# A nanobody against an acidic face of a DUF2188 protein

The site on this DUF2188 domain-containing protein from Actinomycetes posed a problem of charge. Its helix and neighboring strands carried many carboxylates around small nonpolar patches, and a binder that displaces water from a carboxylate generally has to supply hydrogen bonds or positive charge in return. All structures and binding effects described here were computed rather than measured.

Target: MHNNTPNSPAIPGWRLIVSDTGRYWAIRNRAFPRVALRAGVEPAVDADTFEEVQVAVAEQEDKARSAVAAAEKTEPVS

Starting nanobody: EVQLLESGGGEVQPGGSLRLSCAASGFTFSDSYMSWYRQAPGKQREWVSTIFIAGITAYAESVKGRFTISRDNAKNTLYLQMSSLRAEDTAVYYCAKVKVVRRERGSRLPDADYWGQGTLVTVKP

Backbone model:
Amino acid sequence: MHNNTPNSPAIPGWRLIVSDTGRYWAIRNRAFPRVALRAGVEPAVDADTFEEVQVAVAEQEDKARSAVAAAEKTEPVS
Amino acid sequence: EVQLLESGGGEVQPGGSLRLSCAASGFTFSDSYMSWYRQAPGKQREWVSTIFIAGITAYAESVKGRFTISRDNAKNTLYLQMSSLRAEDTAVYYCAKVKVVRRERGSRLPDADYWGQGTLVTVKP
């Protein structure tokens, strides 16, 4: 049987876990900013494949970036 | 009406580069996730890459480090810069508009409802 592969995939800034059932979980190492949390981003995501987890992570990061950008627009400009 | 028109395909030597373009119309491009897919002869269509609204990107493992997805919202155009091409990259490449992705029971690859006609990329042996 296979041991671990020497070049396991990684998602920078997220910890990758493979469950007993073979599902992939990614958990963000650092908390999202509060404005992003209010926008509903998820700091933990799961899927059947690594590629699907990668997409889910990318979606959360994108939503967080958009939420931060939106909050910056509402601040006064001197 | 949603329209997606791919271009930039052709023949290339192994190790070569190509840049694919996809002209989009009929929807608000800057508010949409956009993807590239490909289909080699005799195989199922496979996801290649997605670019999200705020510019985060995701890639299939087989192309990570070699392909770069990008978009120009002012031109309503999606791009795929392909480098270090291999024979296994030979396929028809499709531009796709992603329907809004919602997580209900774990994650799925983006669901695409609109597809272009495709552009053929051939990497010669």

Numbering is sequential along each chain, with no antibody scheme, and residues are the binder's unless marked as the target's. Each mutant was made from and compared with the incumbent, the best design at that point.

## The end of CDR2

Tyr59→Thr/Arg103→His replaced a tyrosine whose backbone hydrogen-bonded to target Gln54 and an arginine with no regular partner. Looking at this pair, the predicted binding verdict was strongly unfavorable. The complex could not be modelled reliably, so contacts offered no explanation.

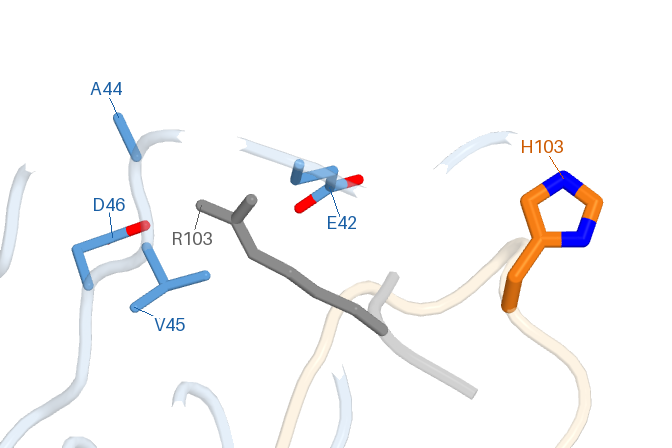
Arg103→His is overlaid on the incumbent's pose near target Glu42, Ala44, Val45 and Asp46, with the old side chain gray, the new orange and target residues blue. Dashes in these pictures mark polar contacts in a single prediction; the text goes by what most predictions agree on, which may be fewer bonds.

Tyr59→Ser/Arg103→His altered the same two residues. Taken as a whole, this mutant may well bind less tightly than the incumbent, according to the prediction. Its placement was also uncertain, and neither mutant separated the histidine's effect from that of position 59.

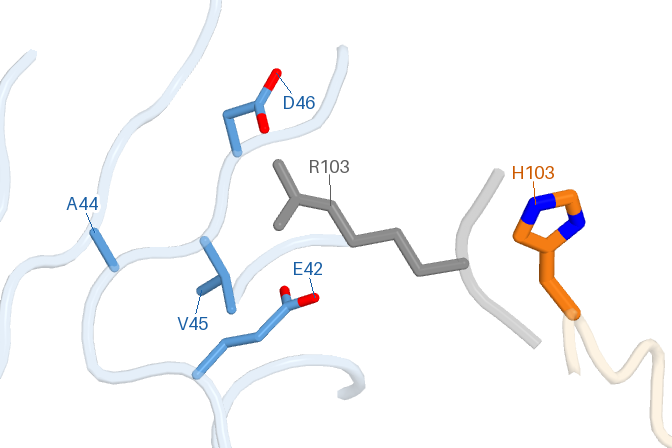
Arg103→His from the serine mutant is overlaid on the incumbent's pose beside target Glu42, Ala44, Val45 and Asp46.

## Along the target helix

Val100→Ile/Pro110→Lys changed a valine without lasting contacts and a proline resting on target Val55. With these replacements, the binder was predicted to hold more tightly, and it became the incumbent. Ile100 reached target Glu59, while Lys110 found no steady partner. Tyr33 and the Ile56 backbone gained hydrogen bonds to target Glu59 and Asp62, respectively, although contacts with target Glu51 and Glu52 lapsed. The pair may have seated the binder better along the helix.

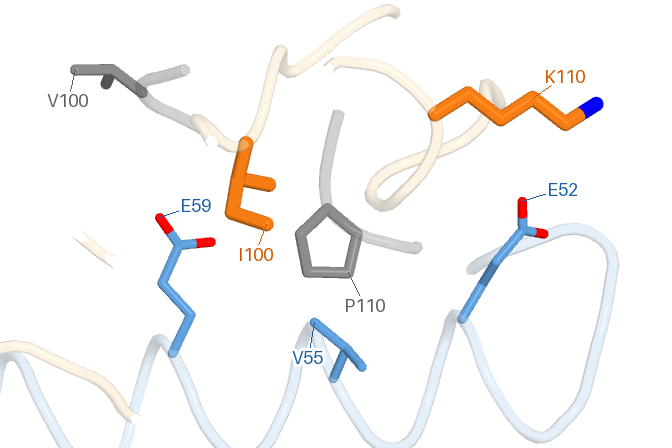
Val100→Ile/Pro110→Lys appears with target Glu52, Val55 and Glu59, the previous binder overlaid on the new pose.

Ile53→Thr/Leu109→Val replaced an isoleucine that bonded to target Asp62 through its backbone and a leucine now lying against target Val55. The computed verdict on binding was favorable, and both replacements were carried forward. Thr53 kept the backbone bond and added another from its hydroxyl, while Val109 only grazed target Glu52. An extra donor for the carboxylate was a plausible reason, though neither replacement was tested separately.

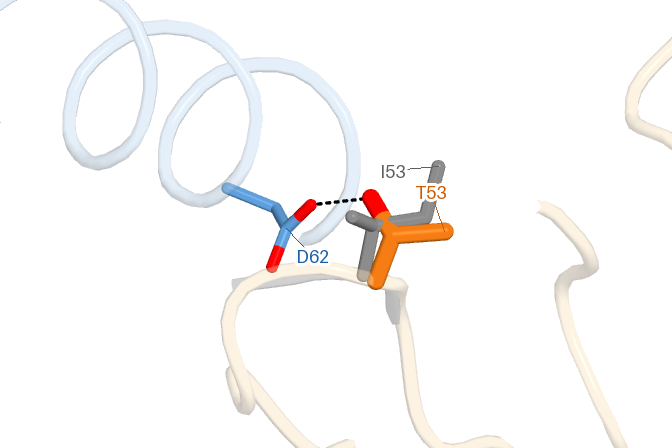
Ile53→Thr is shown beside target Asp62.

In Ile56→Asn/Arg108→Leu, the isoleucine had covered target Ala58, Glu61, Asp62 and Arg65, and the arginine had paired with target Glu42 and touched target Ala56. Taken together, these replacements were predicted to loosen binding. Asn56 hydrogen-bonded to the backbone of target Ala58 but packed only against target Asp62, and the salt bridges from both Arg108 and Arg102 to target Glu42 disappeared. New polar contacts, including an Arg105 bridge to target Asp46, apparently did not compensate.

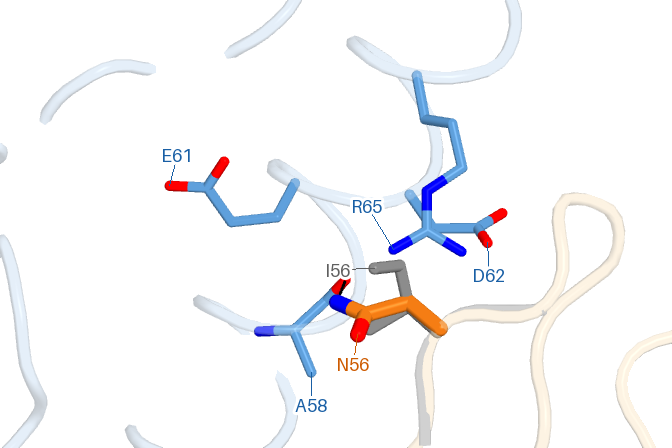
Ile56→Asn is shown among target Ala58, Glu61, Asp62 and Arg65.

## CDR3 charge and the CDR2 turn

Arg102→Asn replaced a CDR3 arginine salt-bridged to target Glu42. With this replacement, the binder was expected to hold far more loosely. Asn102 made no persistent contact, probably because the short, neutral amide offered neither reach nor charge.

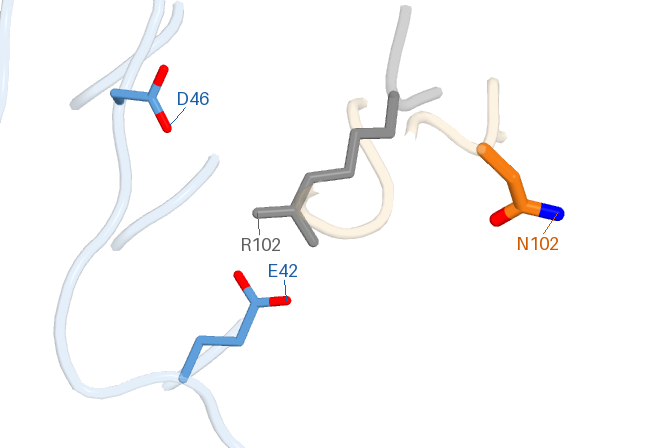
Arg102→Asn is shown with target Glu42 and Asp46.

Ala54→Lys/Val109→Phe enlarged an alanine that met target Asp62 and Arg65 through packing and backbone bonds, and a valine that skimmed target Glu52. Looking at this mutant, the modelled verdict was strongly unfavorable. No dependable complex emerged. Lysine might have crowded the turn or repelled target Arg65, but the phenylalanine could also have been responsible.

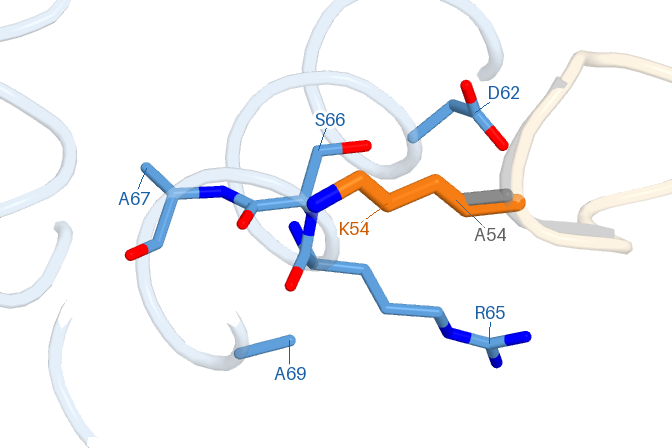
Ala54→Lys is overlaid on the incumbent's pose with target Asp62, Arg65, Ser66, Ala67 and Ala69.

Phe52→Ile replaced a ring lying across target Ala58, Glu59 and Asp62. Taken alone, it was predicted to weaken binding greatly. The mutant could not be placed with confidence; presumably a smaller, branched side chain could not cover the helix as the flat ring had.

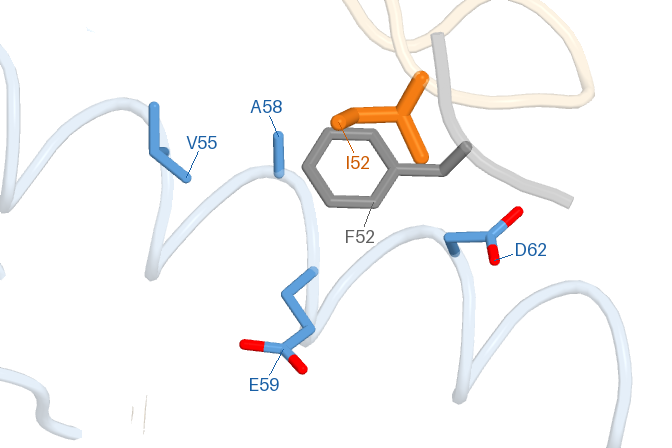
Phe52→Ile is shown with target Val55, Ala58, Glu59 and Asp62.

Phe52→Arg/Lys110→Arg changed the same ring and a lysine that by then rested on target Val55. On this binder, the pair gave far looser computed binding. Again there was no trustworthy geometry. Losing the ring was the likelier cause, given the isoleucine result, and arginine seemed no substitute despite the nearby acids.

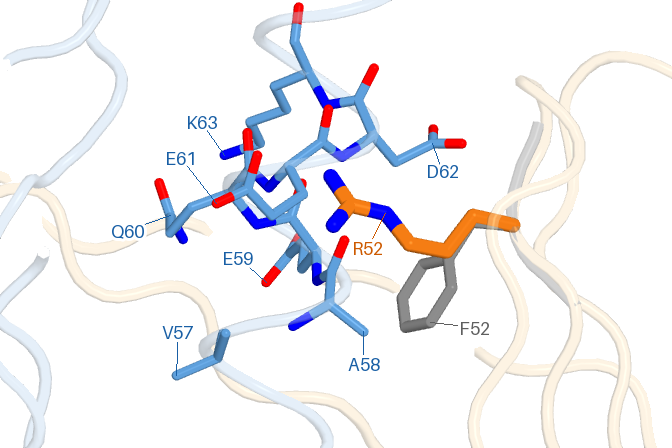
Phe52→Arg is overlaid on the incumbent's pose along target Val57 through Lys63.

Thr53→Trp/Arg105→Glu replaced the threonine bonded to target Asp62 and an arginine lightly touching target Arg23 and Asp46. The predicted verdict was strongly unfavorable. With the binding mode unresolved, an oversized indole and repulsion from target Asp46 both remained possible explanations.

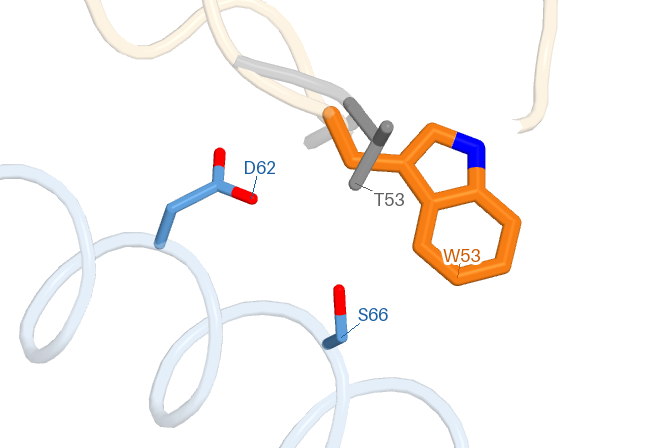
Thr53→Trp is overlaid on the incumbent's pose near target Asp62 and Ser66.

Arg102→His again changed the arginine paired with target Glu42. By itself, it may well weaken binding, the prediction suggested. His102 had no stable partner. Like asparagine, the mostly uncharged histidine apparently could not stand in for the salt bridge, although its penalty was smaller.

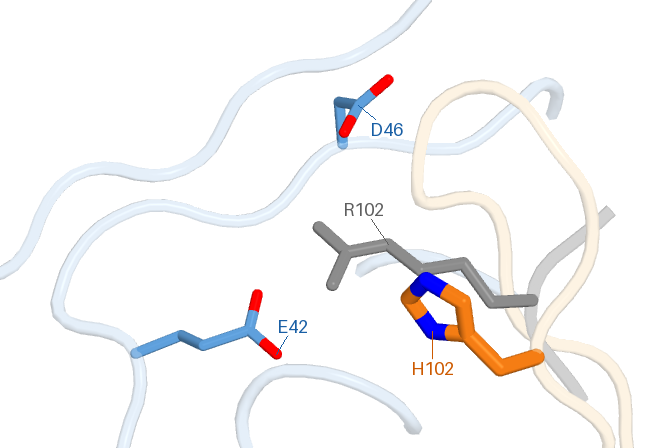
Arg102→His is shown with target Glu42 and Asp46.

## Loop backbones in CDR3 and CDR2

Lys110→Pro returned the starting residue to a position packed against target Val55. With proline here, the binder was predicted to hold more tightly, and it became the incumbent. Pro110 kept that packing, Ser107 settled against target Ala47, and the Arg105 backbone bonded to target Arg23, though this brought like charges close. Tyr33 lost target Glu59, and Arg108 left target Ala56. Proline's constrained backbone may have helped present CDR3 to the target's strands.

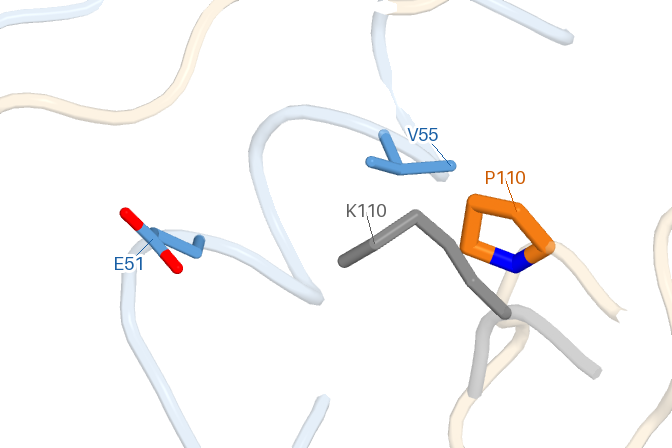
Lys110→Pro is shown with target Glu51 and Val55.

Thr53→Lys/Gly55→Ser changed two residues hydrogen-bonded to target Asp62. Looking at the pair, the computed verdict was strongly unfavorable. Lys53 kept only its backbone bond, Ser55 disengaged, and the bonds from Ile56 to target Asp62 and Lys64 to target Gln54 vanished. The turn probably depended on the hydroxyl, on glycine's conformational freedom, or on both.

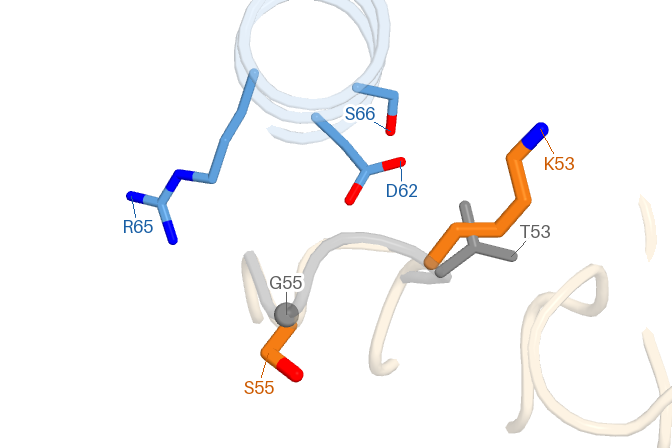
Thr53→Lys/Gly55→Ser is shown with target Asp62, Arg65 and Ser66.

Gly106→Asp added a side chain where glycine had brushed target Arg23 and Asp46. Taken alone, it was expected to make binding much weaker. Asp106 lay close to target Asp46, suggesting charge repulsion, and Ser107 left target Ala47, although Tyr33 regained target Glu59.

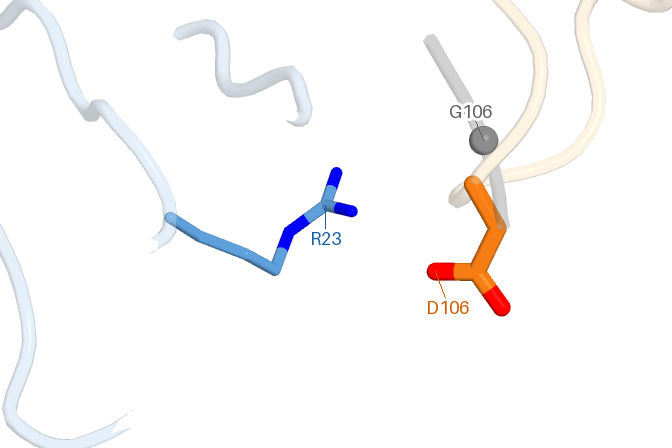
Gly106→Asp is shown near target Arg23.

Tyr59→Asp replaced a tyrosine now only in marginal contact with target Gln54. This mutant was predicted to bind about as well as the incumbent, which stayed. Asp59 was equally peripheral, suggesting that the ring contributed little in this background.

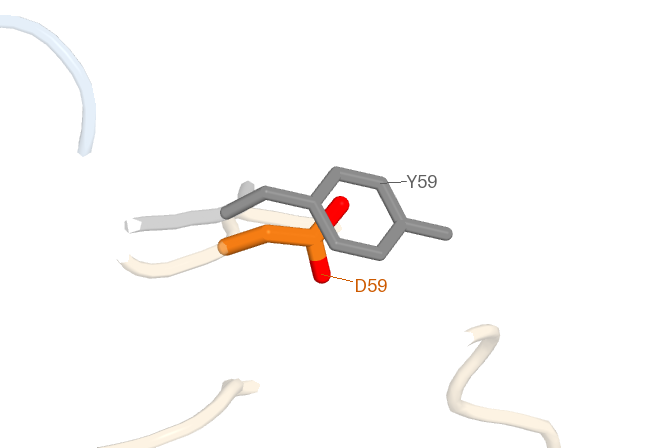
Tyr59→Asp is shown with no target residue close enough to draw.

Thr53→Tyr replaced the threonine whose backbone and hydroxyl both engaged target Asp62. The modelled binding verdict was strongly unfavorable. Tyr53 lost both bonds and merely brushed target Asp62 and Ser66, probably because its bulk displaced the turn.

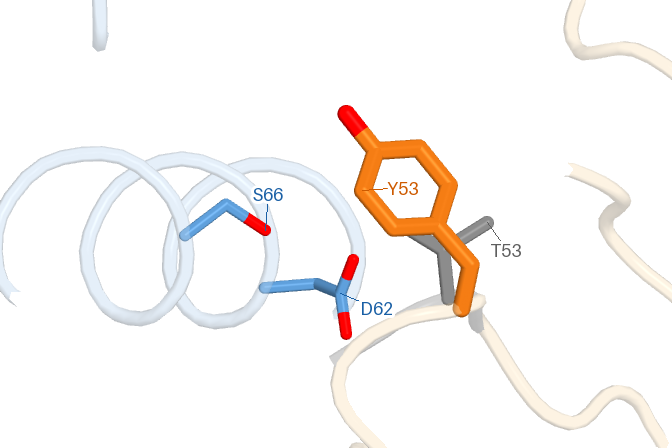
Thr53→Tyr is shown with target Asp62 and Ser66.

## The whole interface

The best design carried Ile53→Thr/Val100→Ile/Leu109→Val, with proline back at position 110. It was predicted to bind far better than the start, and its modelled interface was moderately confident.

Final nanobody: EVQLLESGGGEVQPGGSLRLSCAASGFTFSDSYMSWYRQAPGKQREWVSTIFTAGITAYAESVKGRFTISRDNAKNTLYLQMSSLRAEDTAVYYCAKVKIVRRERGSRVPDADYWGQGTLVTVKP

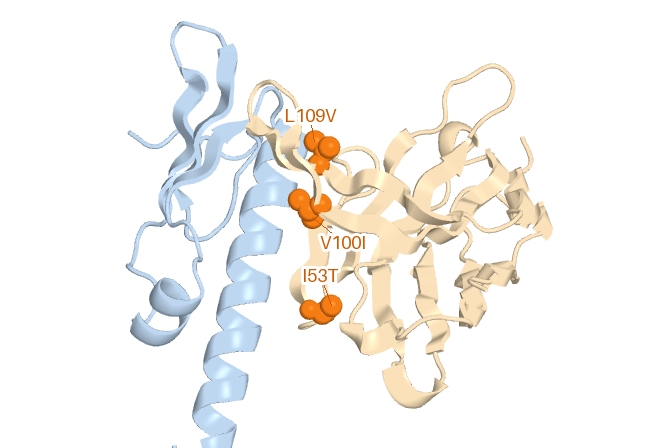
The final complex shows the target in pale blue, the binder in pale orange and side chains differing from the start as orange spheres.

The predictions favored a compact CDR2 turn, Thr53, Ala54 and Gly55, surrounding target Asp62 with backbone bonds and a small hydroxyl. On either side, aromatic Phe52 and aliphatic Ile56 covered the helix, while Trp47, Ile100 and the rigid Pro110 extended the packing around target Val55 and Glu59. In CDR3, the predictions favored long, positive side chains facing target Glu42, clearly at Arg102 and less certainly at Arg108. Position 59 tolerated aspartate. The changes to avoid were bulk at 53, loss of the ring at 52, shorter neutral residues at 102, and a carboxylate at 106 beside target Asp46.